Mutating a nanobody against an archaeal OB domain

The target is an OB domain-containing protein from the DPANN group.

Target sequence: MEEDVGEKQKMIRRAPAVSVRVKDIKENFGRVSFTGTIITKNPEISSIIVDDEAAKILVLINDEASFSALKEGQYVRTFGKVMGTGDEIEIIADFVQDFSKIDRELYKKVFY

Starting nanobody, numbered sequentially along the chain: EVQLVESGGGLVQAGGSLRLSCVASGIKSLSSSMAWYRQPPGNERDWVATITIISIKYADSVKGRFTVSRDNAKNTLYLQMNSLEPEDTATYYCWDYRRQIWGQGTLVTVSS

All structures and binding effects here are computed, and only experiments could confirm them.

Problem 1. What happens on changing arginine 98 to serine and glutamine 100 to phenylalanine in the nanobody's CDR3?

Solution. The variant ranks about level with its parent, the starting design, which stays. Arg98 forms a salt bridge with target Glu88 and a hydrogen bond to the Asp87 backbone; serine instead touches Glu88 and bonds to Glu90. Phe100 extends glutamine's contact with target Ile49 to Lys56 and Ile57. Gains and losses may cancel.

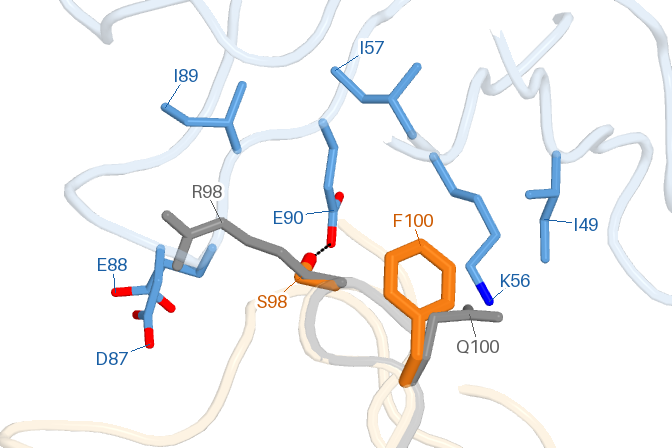
Arginine 98 to serine and glutamine 100 to phenylalanine near target Ile49, Glu88 and Glu90, with the old binder overlaid on the new pose (old side chains gray, new orange, target residues blue). Here and below, any dashes link polar atoms that lie close in one sampled model; the discussion ignores those that don't recur across predictions.

Problem 2. How do leucine 30 to aspartate in CDR1 and threonine 52 to asparagine in CDR2 fare?

Solution. They rank worse and are dropped. Leu30 grazes target Glu88, while Thr52 rests on target Ile45 and Leu60. The variant cannot be placed reliably, but aspartate may repel the glutamate, and asparagine may suit those hydrophobic neighbors poorly.

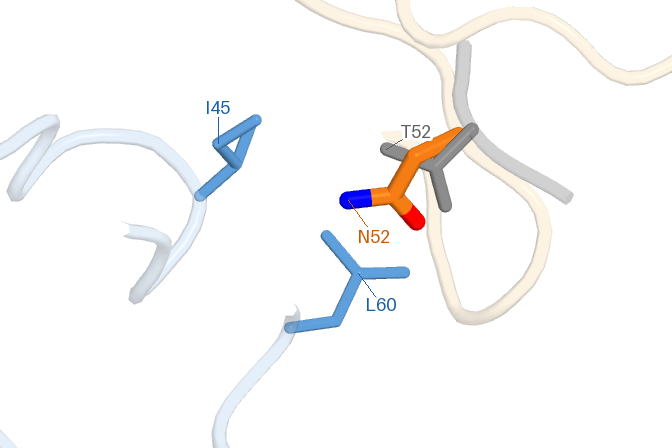
Threonine 52 to asparagine, with target Ile45 and Leu60.

Problem 3. What about serine 32 to histidine in CDR1, with tyrosine 97 to threonine in CDR3?

Solution. The ranking hardly moves, so the parent stays. His32 touches target Glu88 but lacks serine's backbone bond there and its Glu90 contact. Thr97 gives up tyrosine's packing against target Asn42, Ile45 and Leu58. Binder Ile54 newly reaches target Ile92, though the contacts do not explain why the losses cost so little.

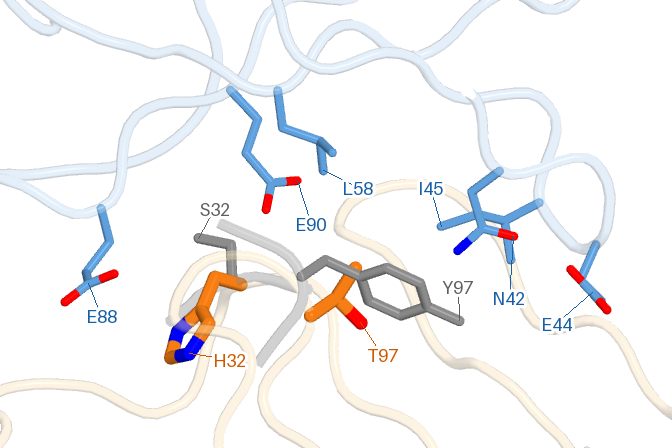
Tyrosine 97 to threonine and serine 32 to histidine, with target Asn42, Ile45, Leu58 and Glu88.

Problem 4. Where does serine 31 to isoleucine in CDR1, plus tyrosine 97 to histidine, land?

Solution. This pair ranks worse and is discarded. Its pose is uncertain. Isoleucine cannot make Ser31's hydrogen bond to target Glu88, and the more polar histidine may fit poorly beside target Ile45 and Leu58.

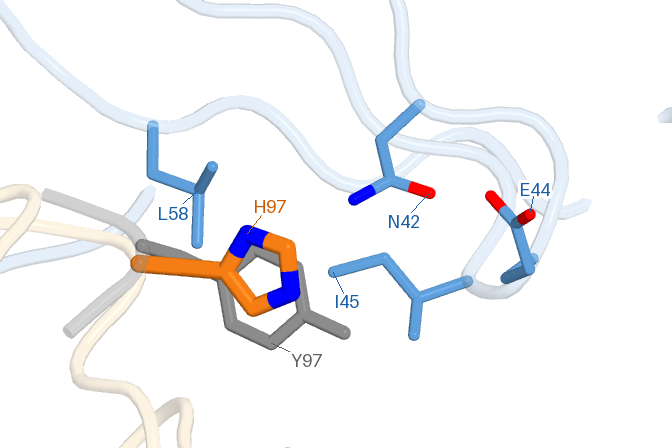
Tyrosine 97 to histidine, with target Asn42, Ile45 and Leu58.

Problem 5. What follows from isoleucine 53 to histidine in CDR2 and arginine 99 to tyrosine in CDR3?

Solution. The variant ranks much the same, leaving the parent in place. His53 retains isoleucine's contacts with target Met83 and Glu90. Tyr99 replaces a salt bridge to target Glu88 with a hydrogen bond, which suggests that a positive charge here is not essential.

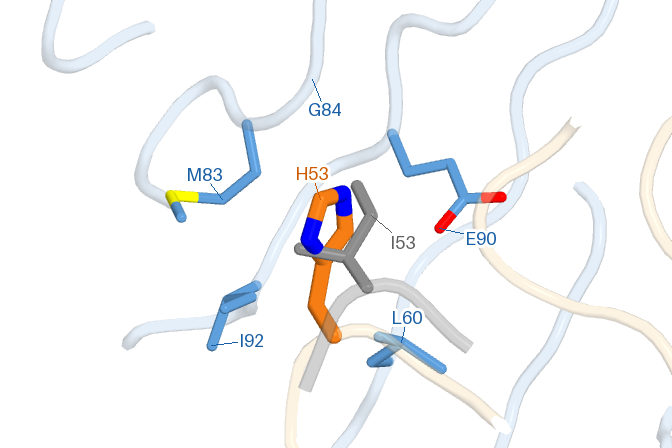
Isoleucine 53 to histidine, with target Met83 and Glu90.

Problem 6. How does the design respond to isoleucine 54 to leucine in CDR2 and arginine 98 to asparagine?

Solution. It ranks better and becomes the parent. Leu54 stays against target Leu60, while binder Ile53 gains Leu60 and Ile92 and leaves Glu90. Asn98 trades arginine's salt bridge and Asp87 backbone bond for contact with target Glu88 and a bond to the Ile89 backbone. Fuller hydrophobic packing may help, but neither mutation is tested alone.

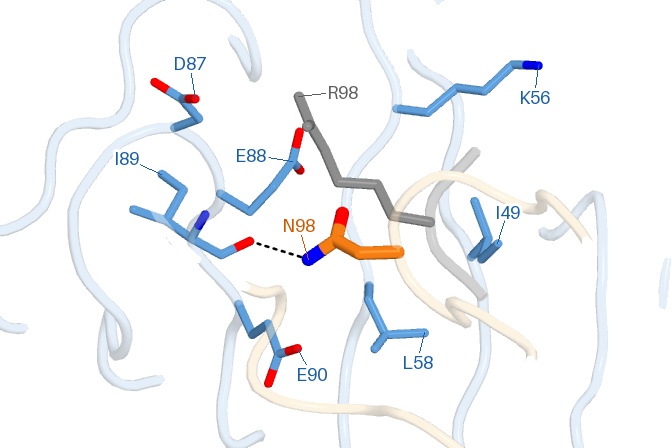
Arginine 98 to asparagine, with target Asp87, Glu88 and Ile89.

Problem 7. What do tyrosine 97 to lysine and asparagine 98 to valine do?

Solution. They rank far worse, and the parent is kept. No dependable pose emerges. Lysine would put a charge where the ring meets target Asn42 and Ile45, and valine's side chain cannot hydrogen-bond to the target's Ile89 backbone. Either could contribute.

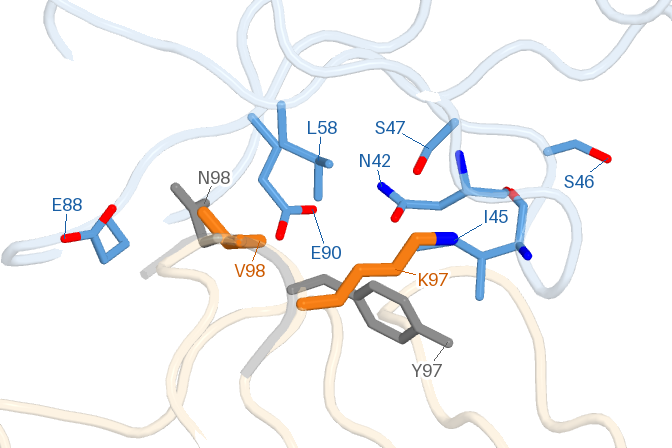
Tyrosine 97 to lysine and asparagine 98 to valine, overlaid on the earlier pose near target Asn42, Ile45 and Glu88.

Problem 8. And threonine 52 to isoleucine with arginine 99 to histidine?

Solution. The result ranks far worse and is set aside, with no trustworthy placement. Isoleucine may crowd the spot where Thr52 meets target Ile45. Histidine, mostly neutral, would probably forfeit Arg99's salt bridge to target Glu88, although tyrosine was tolerated there.

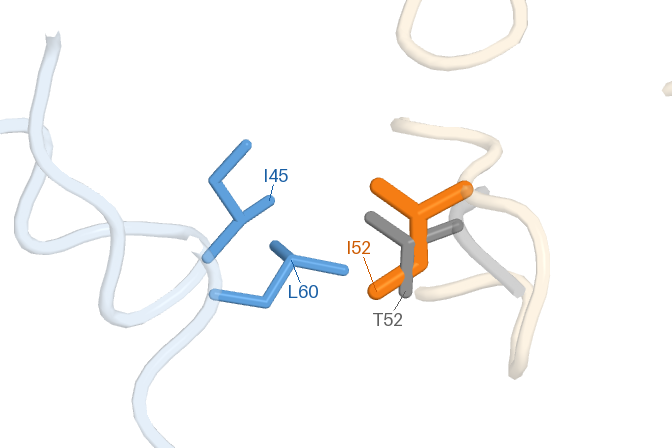
Threonine 52 to isoleucine, with target Ile45 and Leu60.

Problem 9. What comes of threonine 50 to isoleucine in CDR2 and arginine 99 to lysine?

Solution. This variant ranks better and takes over as parent. Ile50 keeps threonine's contact with target Ile45 and adds Glu44, while Lys99 preserves the salt bridge to target Glu88. Binder Lys57 also gains a bond to the target's Glu44 backbone. A larger nonpolar side chain plausibly covers this loop more fully, though the pair shares the credit.

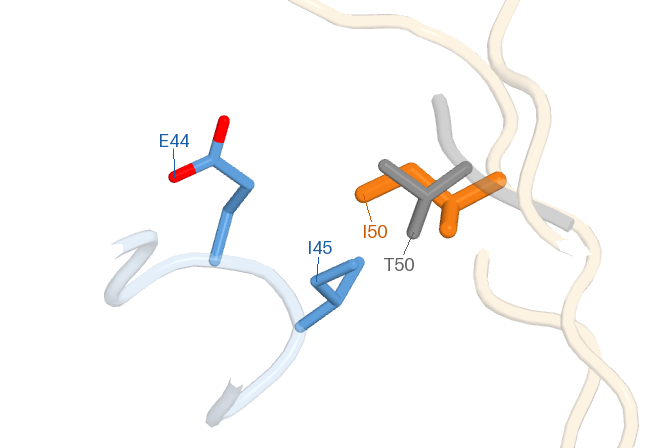
Threonine 50 to isoleucine, with target Glu44 and Ile45.

Problem 10. How do leucine 30 to arginine and serine 33 to arginine, both in CDR1, perform?

Solution. Together they rank far worse and are rejected. Leu30 only brushes target Glu88, but Ser33 bonds to target Glu90 through both backbone and side chain. The new pose is unreliable; despite its complementary charge, arginine may be too large for that close fit.

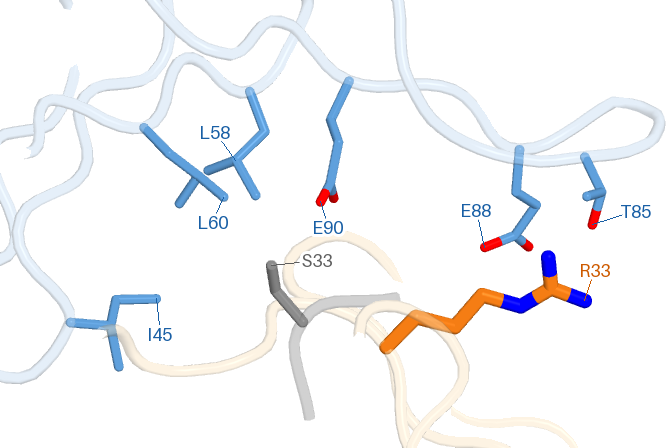
Serine 33 to arginine, with target Glu88 and Glu90.

Problem 11. What is the effect of leucine 54 to phenylalanine with tyrosine 97 to histidine?

Solution. The design ranks far worse, so the parent stands. In the parent, Leu54 lies against target Leu60 and Ile92, and Tyr97 now hydrogen-bonds to target Glu44 while contacting Asn42 and Ile45. The variant cannot be positioned confidently, and either new ring could disturb these fits.

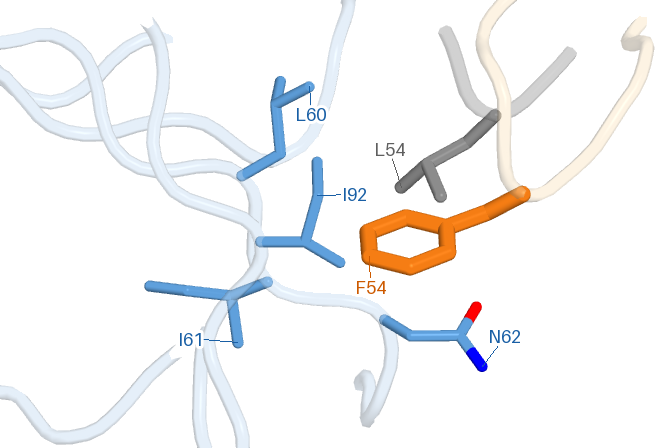
Leucine 54 to phenylalanine, with target Leu60 and Ile92.

Problem 12. What if the mutations are tyrosine 97 to alanine and glutamine 100 to serine?

Solution. The variant ranks far worse and is not kept. Ala97 loses the bond to target Glu44 and merely skims Ile45, Ile49 and Leu58. Ser100 scarcely reaches target Ile49, against which glutamine rested. Shortening both side chains probably leaves this hydrophobic surface poorly covered.

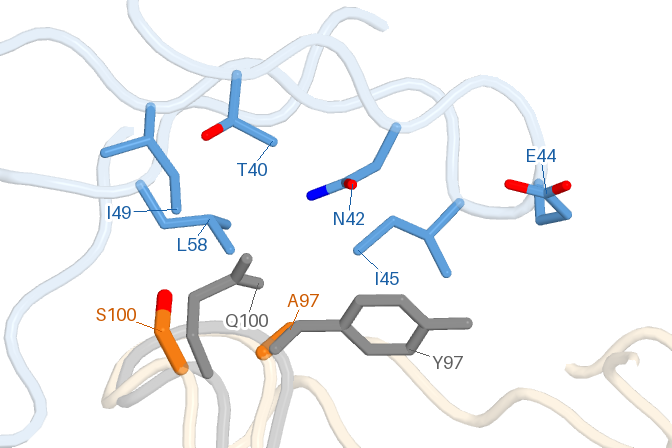
Tyrosine 97 to alanine and glutamine 100 to serine, with target Glu44, Ile45 and Ile49.

Problem 13. How does isoleucine 53 to lysine combine with tyrosine 97 to histidine?

Solution. The combination ranks far worse, and the parent remains. There is no convincing pose. Lysine would bring charge to Ile53's place beside target Met83 and Glu90. His97 has now appeared in several poorly ranked variants, which casts suspicion on it, though it always had a partner mutation.

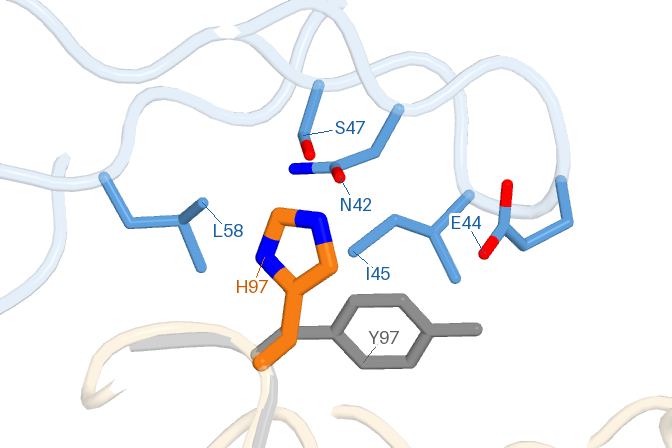
Tyrosine 97 to histidine, overlaid on the earlier pose near target Asn42, Glu44 and Ile45.

Problem 14. What results from leucine 30 to phenylalanine and leucine 54 to phenylalanine?

Solution. This pair ranks far worse and is dropped. Phe30, like leucine, hardly meets target Glu88. Phe54 keeps target Leu60 and Ile92 and adds Asn62, but binder Ser31 loses its bond to Glu88. The extra bulk may shift the nanobody; more contact need not mean stronger predicted binding.

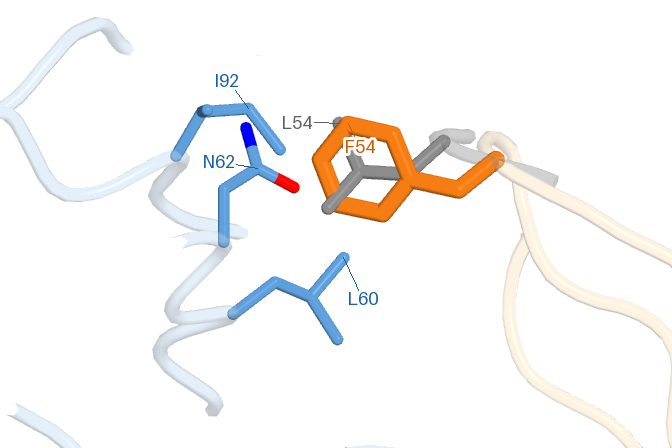
Leucine 54 to phenylalanine, with target Leu60, Asn62 and Ile92.

Problem 15. Where do isoleucine 53 to tryptophan and asparagine 98 to histidine leave the design?

Solution. It ranks about the same, and the parent is retained. Trp53 adds target Leu60 and Gly84 to Met83 and Glu90. His98 exchanges the bond to the target's Ile89 backbone for packing against Ile57 and Leu58. Binder Ser31 and Lys99 both lose hold of target Glu88, perhaps offsetting the added packing.

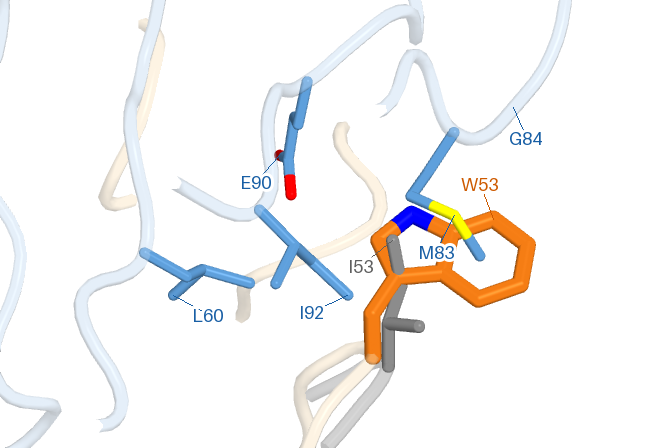
Isoleucine 53 to tryptophan, with target Leu60, Met83, Gly84 and Glu90.

Problem 16. What happens with leucine 30 to valine and asparagine 98 to proline?

Solution. The variant ranks better and is the new parent. Val30 remains marginal to target Glu88. Pro98 gives up the bond to the target's Ile89 backbone and nestles against Leu58 and Glu90, while binder Ile53 and Tyr97 regain target Leu60 and Leu58, respectively. Proline may stiffen CDR3 in a useful shape, though valine could also contribute.

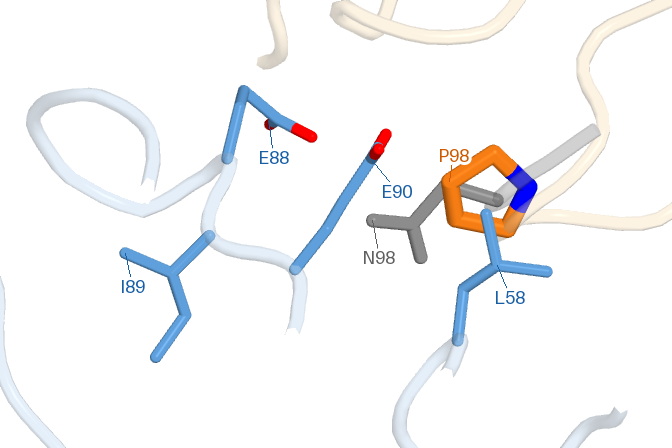
Asparagine 98 to proline, with target Leu58, Ile89 and Glu90.

Problem 17. How do serine 29 to tyrosine in CDR1 and isoleucine 50 to threonine compare with the parent?

Solution. They rank worse and are not adopted. Tyr29 touches target Glu88, as serine does. Thr50 keeps target Ile45 but loses Glu44, and binder Lys57 loses its bond to that residue's backbone. This mirrors trial 9 and supports isoleucine at 50, without clearing Tyr29.

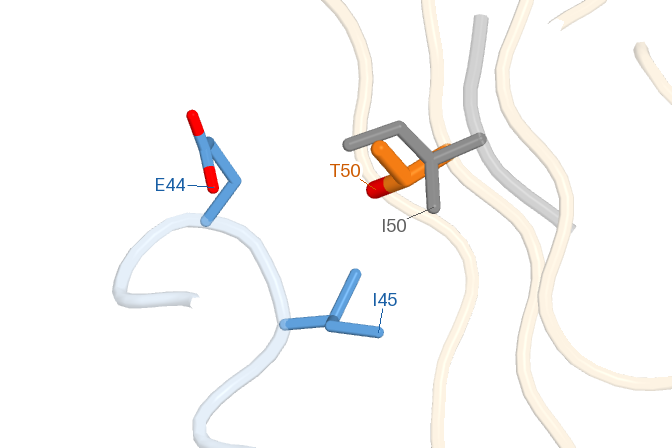
Isoleucine 50 to threonine, with target Glu44 and Ile45.

The best design comes from trial 16, carrying Val30, Ile50, Leu54, Pro98 and Lys99. It ranks far better than the start, and its predicted interface is confident.

Final sequence: EVQLVESGGGLVQAGGSLRLSCVASGIKSVSSSMAWYRQPPGNERDWVAIITILSIKYADSVKGRFTVSRDNAKNTLYLQMNSLEPEDTATYYCWDYPKQIWGQGTLVTVSS

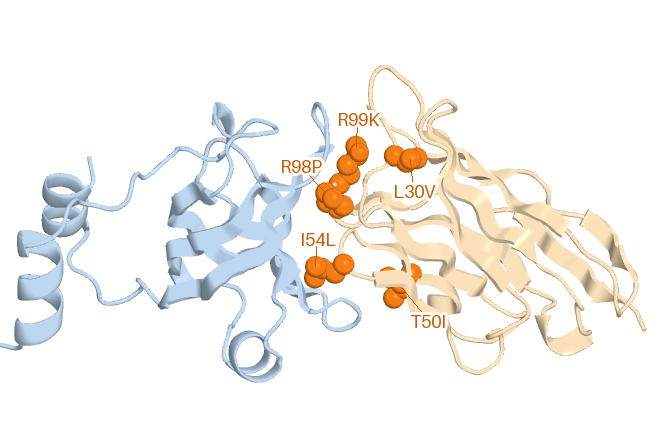
The final complex, with the target pale blue, the binder pale orange and the mutated side chains as orange spheres.

The predictions favor a binder that covers the target's hydrophobic surface and gives the flanking acidic residues polar partners. On the nanobody, Ile50, Thr52 and Tyr97 cover target Ile45, compact Pro98 meets Leu58, and Ile53 and Leu54 together cover Leu60, Met83 and Ile92. Small hydroxyl side chains at binder positions 31 and 33 bond to target Glu88 and Glu90, while Lys99 pairs with Glu88 and Tyr97 bonds to Glu44.

Binder positions 53 and 98 accept varied side chains. The predictions discourage phenylalanine at 54, arginine at 33, replacing Thr52 with asparagine or isoleucine, and histidine, lysine or alanine at 97, although threonine at 97 was tolerated early on. Because every trial paired its mutations, these preferences remain inferences.